# A nanobody against a copper-binding protein from Alphaproteobacteria

The starting design is a 120-residue nanobody that the modelling cannot place on its target, a copper-binding protein, with any certainty. Every structure here is computer-generated, and every effect on binding is predicted from those models rather than measured.

Target sequence: MKFAFALVASLAIVGAAQAQDHGGHGGHAGHEASAAAVEGIGVVRAIDAKKASITINHEPIKALNWPQMTMPFKVSDPAVLANVKVGAKVRFTLKDKKITAIRPF

Starting nanobody: EVQLVESGGGLVQAGGSLRLSCAASGFSVSTANTTWYRQAPGKEREWVAAISNSGSTLYADSVKGRFTISRDNSKNTVYLQMNSLKPEDTAVYYCNVIAFSLGYFWDEYWGQGTQVTVSS

This is the structural model for those sequences.
């Protein structure tokens, strides 16, 4: 949708971290790659490999202020889905709105 | 077309109550995650409360026990019942929705906001 502005960028709360320019400032100079990644836990409800999508009923994710919910996620690489099955309890990493890592418990 | 219209704001004395509404069109609130945010002048936007598509709720510590988020699917509307209001609750309140669509894991939408002013 157009509110480009969606200022999604204003994921601000997280992004407001920018407003602070965290203490790892100098570190950002090409060494910290993992800032802003968020971990979640949930049960896989569906996998759509063709759309590179996985639906997870996840527990609350405090860092994002998300309650428990069932929602689809895009994966950064379909290969992360290779060993994941519907019904599995998983731990996953979320970065830039995509799952970048996922593993069974 | 997705639209979110907030209403129910106004001027109220401390200790009073208001109920905000976020009326949605273009999607069903039962399949979306709805969040209320608020922003006071000169401050960053603050997350307040959320209700997920499964009905699960979560509240900011500053409002827990005083605010209740709920959903009425037949009216396609999410509510924020605000009780025991304090001057610190004065802000523009925004409804935010994460709606799931084919081809994308989510789309995010915002309303234009409704003003809440709590006088002492």
């Amino acid at each position: 949708m157009k509110f480009a502005f969606a200022l999604v960028a204003s994921l601000a709360i997280v992004g407001a971290a920018q407003a602070q320019d965290h203490g790892g400032h100098g570190g950002h100079a090409g060494h910290e790659a993992s800032a802003a990644a968020v971990e979640g836990i949930g049960v896989v409800r569906a996998i759509d490999a063709k759309k590179a999508s996985i639906t997870i009923n996840h527990e609350p994710i405090k860092a994002l202020n998300w309650p428990q919910m069932t929602m689809p996620f895009k994966v950064s690489d379909p290969a992360v889905l290779a060993n994941v099955k519907v019904g599995a309890k998983v731990r996953f990493t979320l970065k830039d709105k995509k799952i970048t890592a996922i593993r069974p418990f | 077309e997705v639209q979110l219209v907030e209403s129910g704001g106004g001027l109220v004395q401390a200790g009073g109550s208001l109920r905000l509404s976020c009326a949605a069109s273009g999607f069903s609130v039962s399949t979306a995650n709805t969040t209320w945010y608020r922003q006071a002048p000169g401050k960053e936007r603050e997350w307040v409360a959320a209700i997920s598509n499964s009905g699960s709720t979560l509240y900011a510590d500053s409002v827990k026990g005083r605010f209740t988020i709920s959903r009425d699917n037949s009216k396609n509307t999410v509510y924020l019942q605000m009780n025991s209001l304090k001057p610190e609750d004065t802000a523009v309140y925004y409804c935010n929705v994460i709606a799931f669509s084919l081809g994308y894991f989510w789309d995010e939408y915002w309303g234009q906001g409704t003003q809440v002013t709590v006088s002492s």

Residues are numbered sequentially along each chain, not by an antibody scheme. All substitutions are in the nanobody, and each step is built on and compared with the incumbent, the best design so far.

## The CDR2 and CDR3 loops

Step 1 combines Ser56Asn in CDR2 with Gly103Ser and Glu108Ser in CDR3, and ranks about level with the start. The variant has no reliable placement either, so these small polar side chains have no identifiable partners. The start remains the incumbent.

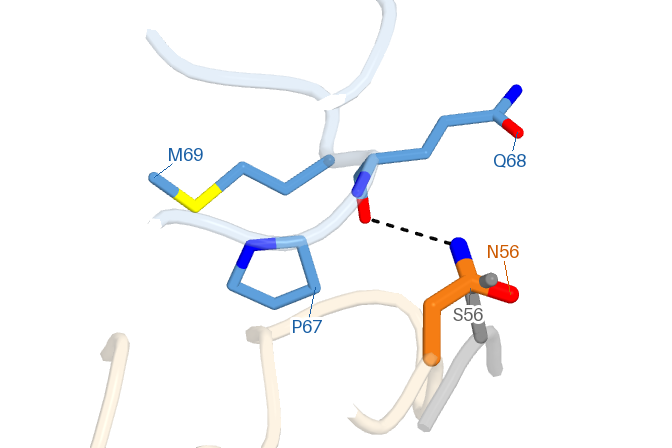
Ser56Asn beside target Pro67, Gln68 and Met69, with the old side chain gray, the new one orange and target residues blue. Dashes in these pictures mark polar contacts in a single prediction; only those that persist from model to model count as bonds in the text.

Step 2 makes Ser54Phe, Ser56Gly and Thr57Ser in CDR2, and ranks worse. It adds an aromatic ring and trims nearby side chains, but with the docking still uncertain, contacts cannot explain the decline. None is kept.

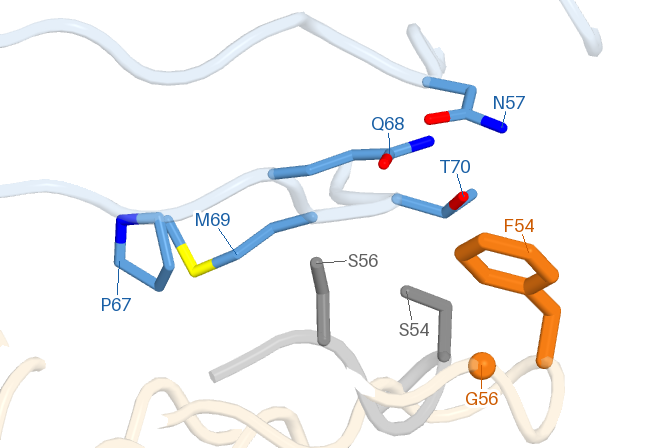
Ser54Phe and Ser56Gly with target Asn57 and Pro67 through Thr70.

Step 3 tries Glu108Ser alone, and the prediction is essentially unchanged. Removing this negative charge from CDR3 does not settle the nanobody on the target, and the incumbent stands.

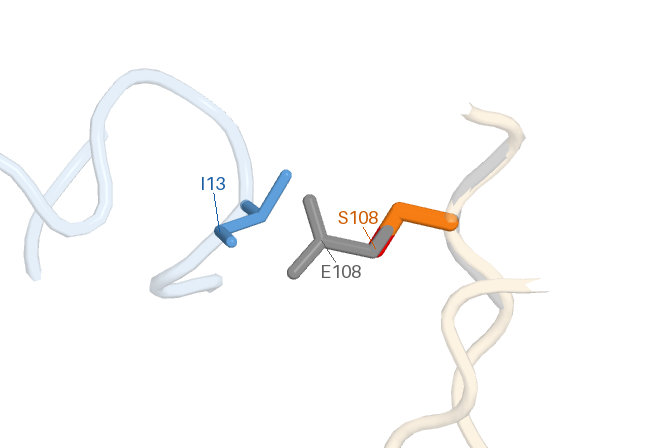
Glu108Ser near target Ile13, with the old binder laid onto the new pose.

Step 4, Ser56Gly, Thr57Asp and Tyr104Trp, comes out roughly even. Contacts do emerge: Trp104 rests against target Lys74, Gly56 grazes target Pro67 and Gln68, and Asp57 brushes Pro67. An indole can lie along a lysine's hydrocarbon stem, but the set brings no predicted advantage and is dropped.

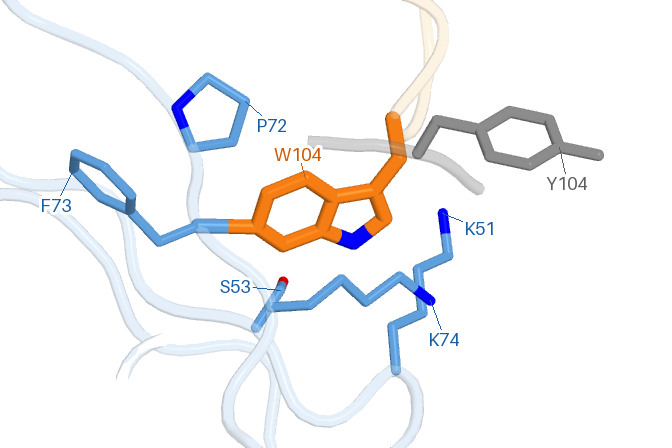
Tyr104Trp with target Lys51, Ser53, Pro72, Phe73 and Lys74.

Step 5 makes Ile98Leu, Ala99Leu and Glu108Ser in CDR3, and the modelled interface improves. The nanobody now has a defined pose, with Leu98 against target Trp66, a natural pairing of aliphatic and aromatic surfaces. Leu99 and Ser108 make no persistent contact. Since Glu108Ser alone changed little, the leucines probably matter, though neither is isolated. All three enter the incumbent.

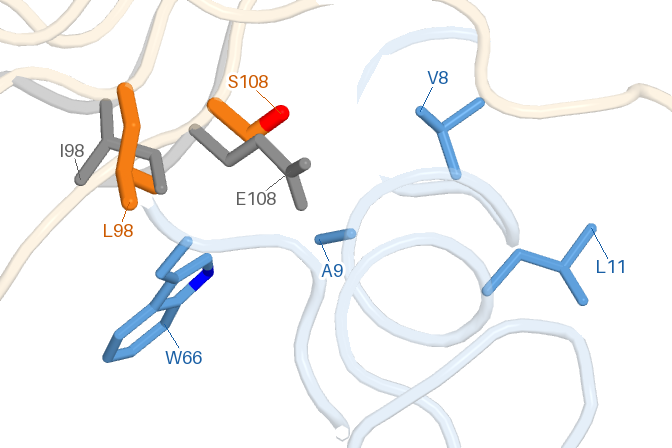
Ile98Leu and Glu108Ser with target Val8, Ala9, Leu11 and Trp66.

## CDR2 and the far end of CDR3

Step 6, Ser52Met with Ser54Leu, is predicted to be tolerated, without gain. Both serines hydrogen-bond to the backbone of target Gln68, and Ser52 also lies against target Pro67 and Met69. Met52 keeps only Met69, while Leu54 has no lasting partner.

As the pose shifts, nanobody Asn33 and Tyr37 gain hydrogen bonds to the target backbone at Thr70 and Asn65, respectively, and nanobody Thr35 meets Pro67. Packing by nanobody Asn33, Trp47 and Ala50 is lost. The exchanges seem to cancel, and the serines stay.

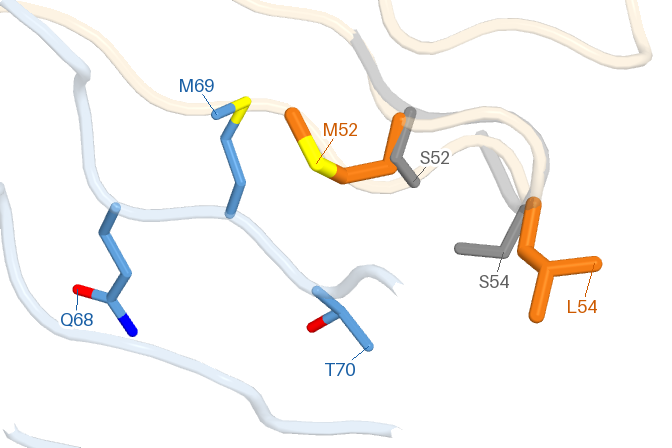
Ser52Met and Ser54Leu with target Gln68, Met69 and Thr70, the old binder laid onto the new pose.

Step 7 pairs Asn53Asp with Ser108Asn and ranks far worse. In the incumbent, Asn53 hydrogen-bonds to the backbone of target Thr70 and Ser108 has no regular contact; the variant cannot be placed reliably. Aspartate resembles asparagine in shape but is charged and lacks its donor group, which could spoil that bond. The pair is discarded.

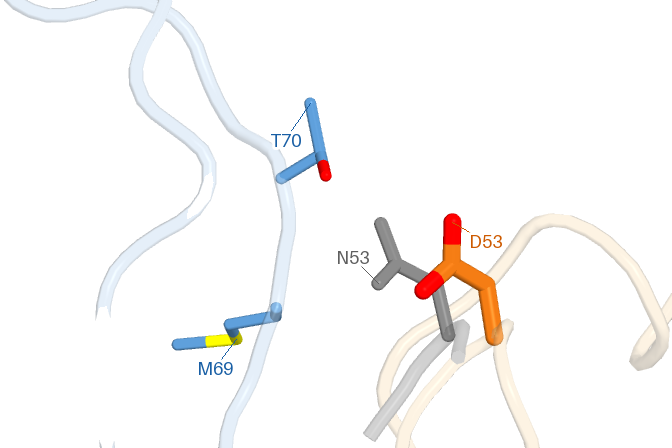
Asn53Asp beside target Met69 and Thr70.

Step 8 couples Asn53Asp with Tyr59Trp in CDR2, and is strongly disfavored by the calculation. The defined pose again disappears, and Tyr59 had no stable contact to lose. The shared Asn53Asp is the likeliest cause of both declines, although it is never tested alone. The incumbent is unchanged.

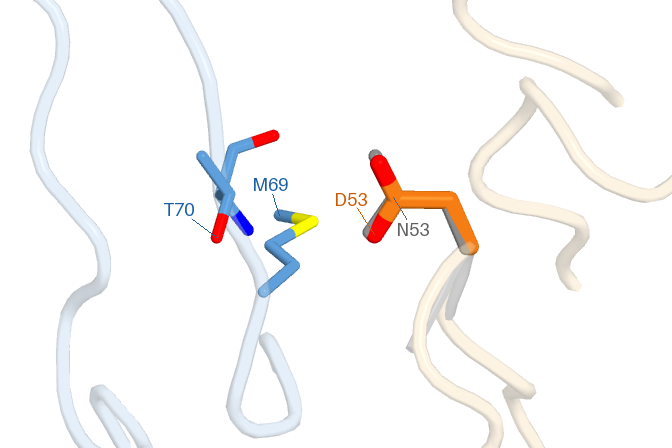
Asn53Asp with target Met69 and Thr70, the variant laid onto the earlier design's pose.

Step 9 makes Ser108Glu, restoring the original residue, and Tyr109Phe, and comes out ahead in the prediction. Neither position holds a target contact before or after. The pose moves and nanobody Tyr104 leaves target Lys74, so the contacts do not explain the gain. Both substitutions are carried forward.

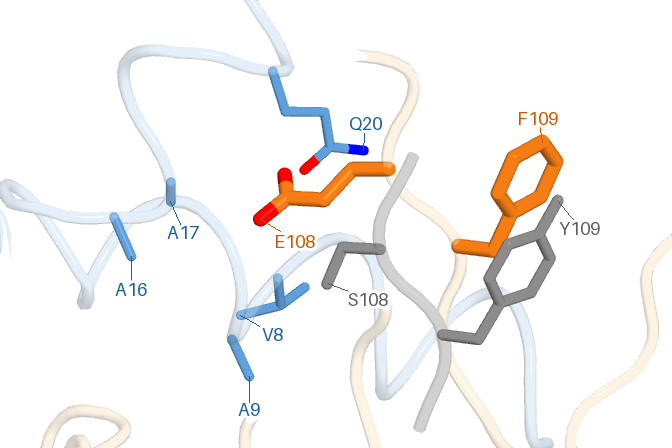
Ser108Glu and Tyr109Phe with target Val8, Ala9, Ala16, Ala17 and Gln20.

Step 10, Ser52Trp with Glu108Phe, is predicted to be highly damaging. Ser52 had been tucked against target Pro67 and Met69, bonded to the Gln68 backbone, while Glu108 had no consistent partner. The variant has no dependable pose. A rigid indole may be too bulky where serine fits and methionine was tolerated, but the two substitutions cannot be separated. Neither is retained.

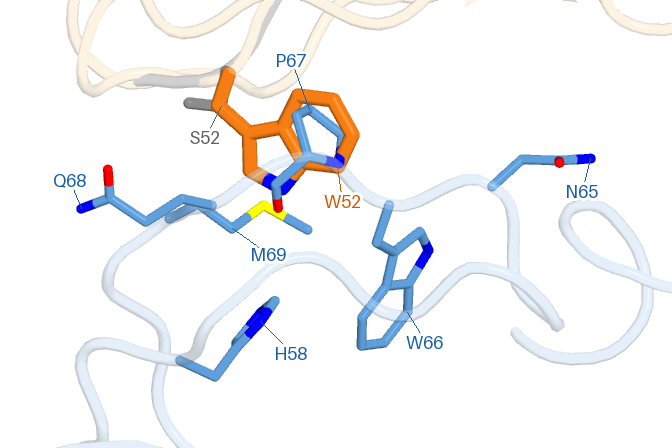
Ser52Trp with target His58 and Asn65 through Met69, the variant laid onto the earlier design's pose.

## Around target Pro67

In step 11, with Ala50Lys in CDR2, the modelled interface deteriorates. Ala50 sits against target Pro67; lysine keeps that contact, packs against target Asn65 and hydrogen-bonds to its backbone. However, the pose shifts: nanobody Ser54 loses its bond to the Gln68 backbone, and nanobody Trp106 loses its bond to the target Pro72 backbone and its packing against Phe73. The long side chain apparently buys local contacts at a greater cost elsewhere, so alanine stays.

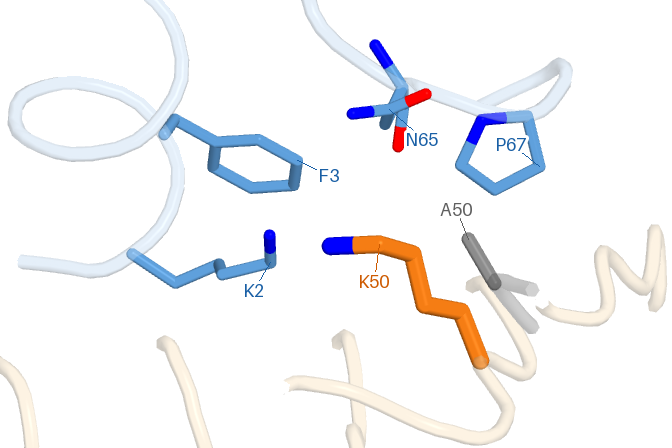
Ala50Lys with target Lys2, Phe3, Asn65 and Pro67.

Step 12, Asn33Met in CDR1, is predicted to be advantageous. Asparagine packs only against target Met69, whereas methionine, in an adjusted pose, also reaches Trp66 and Pro67. A flexible nonpolar chain plausibly suits this hydrophobic patch better than a short amide. Met33 joins the incumbent.

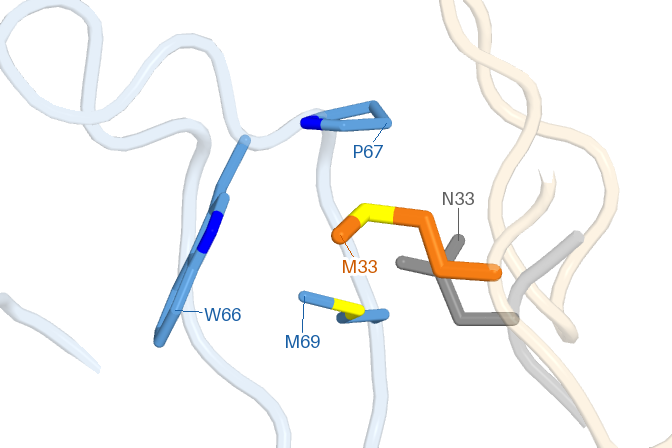
Asn33Met with target Trp66, Pro67 and Met69.

## CDR3 and the neighboring CDR2 positions

Step 13 combines Leu58Ile, Leu98Tyr and Trp106Thr, and falls far behind in the prediction. In the incumbent, Leu58 covers target Asn65 and Pro67, and Leu98 currently has no steady partner. Trp106 nestles among target Trp66, Met71, Phe73, Leu94 and Lys97 and hydrogen-bonds to the Pro72 backbone. The variant loses its defined placement. Removing the indole is the obvious suspect, though this step cannot assign blame. All three are dropped.

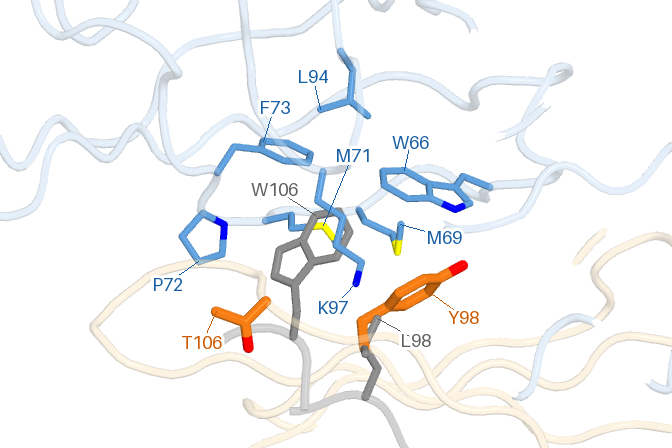
Leu98Tyr and Trp106Thr with target Trp66, Met69, Met71, Pro72, Phe73, Leu94 and Lys97.

Step 14, Glu108Tyr, is favored by the calculation. Glutamate only skims target Leu7, and tyrosine only skims target Trp66, while nanobody Trp106 loses its bond to the Pro72 backbone. These contacts hardly account for the gain, but tyrosine is adopted. The result also points suspicion in step 10 toward Trp52 rather than the aromatic ring at 108.

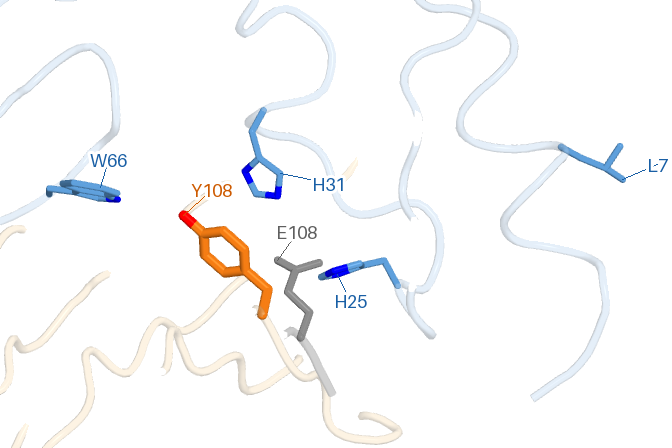
Glu108Tyr with target Leu7, His25, His31 and Trp66.

Step 15 tests Trp106Thr alone, and it ranks much worse. Tryptophan occupies the same largely hydrophobic cluster, its backbone now hydrogen-bonded to target Lys97; threonine keeps no steady contact. In the shifted pose, nanobody Phe105 trades target Pro72 for Lys97, nanobody Leu58 leaves Trp66, and nanobody Ser54 loses the Gln68 backbone. The indole thus appears to anchor the wider interface, and it stays.

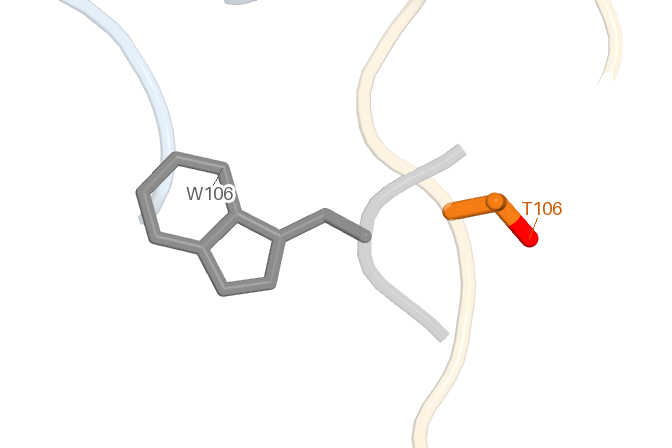
Trp106Thr, with the old binder laid onto the new pose and no target residue close enough to draw.

Step 16 makes Ser54Thr, Phe105Met and Tyr108Met, and leaves the ranking about where it was. Thr54 preserves serine's hydrogen bonds to target Gln68 and its backbone, and adds packing against Gln68 and Met69. Met105 retains phenylalanine's contacts with target Pro72 and Lys74 but not Phe73, and Met108 gives up the faint touch on Trp66.

The pose moves, nanobody Ser56 switches its bond from the Gln68 side chain to the backbone, and nanobody Lys64 approaches the like-charged target Lys62. Gains and losses seem to balance, and the incumbent holds.

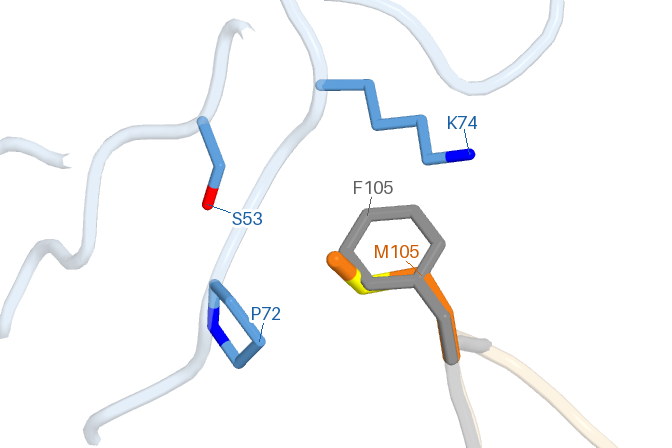
Phe105Met with target Ser53, Pro72 and Lys74, the old binder laid onto the new pose.

## The resulting complex

The best design is that of step 14, carrying Asn33Met, Ile98Leu, Ala99Leu, Glu108Tyr and Tyr109Phe. It ranks far better than the start, and its predicted interface is confident.

Final nanobody: EVQLVESGGGLVQAGGSLRLSCAASGFSVSTAMTTWYRQAPGKEREWVAAISNSGSTLYADSVKGRFTISRDNSKNTVYLQMNSLKPEDTAVYYCNVLLFSLGYFWDYFWGQGTQVTVSS

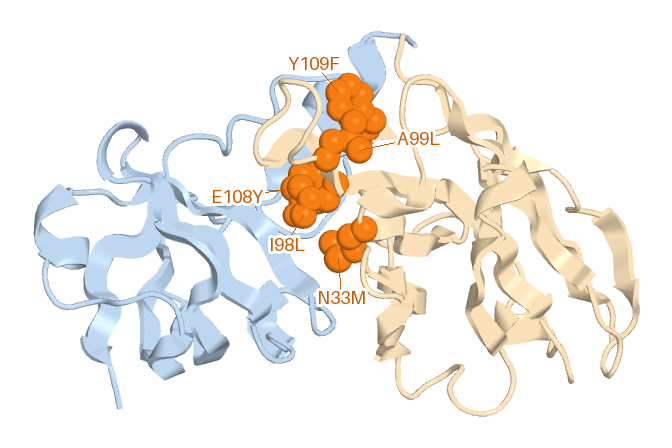
The final complex, with the target pale blue, the nanobody pale orange and side chains that differ from the start as orange spheres.

## What this target wants

The modelled site spans the target's Asn65–Gln68 loop, the Met69–Lys74 strand, and nearby Leu94 and Lys97. The predictions favor large hydrophobic side chains in CDR3, above all Trp106 against target Trp66, Met71, Phe73, Leu94 and Lys97. Nanobody Phe100 covers Met69, Met71 and Pro72, Phe105 covers Pro72 through Lys74, and Leu98 meets Trp66. In CDR1, methionine is preferred over asparagine at 33, facing Trp66, Pro67 and Met69.

In CDR2, the favored design uses small, neutral hydrogen-bonding residues: Ser52, Ser54 and Ser56 engage target Gln68, and Asn53 bonds to the Thr70 backbone. The serines have some latitude, since replacements at 52 and 54 were tolerated in combination. Nanobody Ala50, Leu58 and framework Trp47 pack along target Asn65 through Pro67. Tyrosine beats glutamate at 108 in the calculation despite minimal contact.

The predictions argue against shrinking Trp106 to threonine or placing lysine at 50 and, on evidence from combined substitutions only, against aspartate at 53 or tryptophan at 52. A new local contact is no advantage if it dislodges the rest of the modelled interface.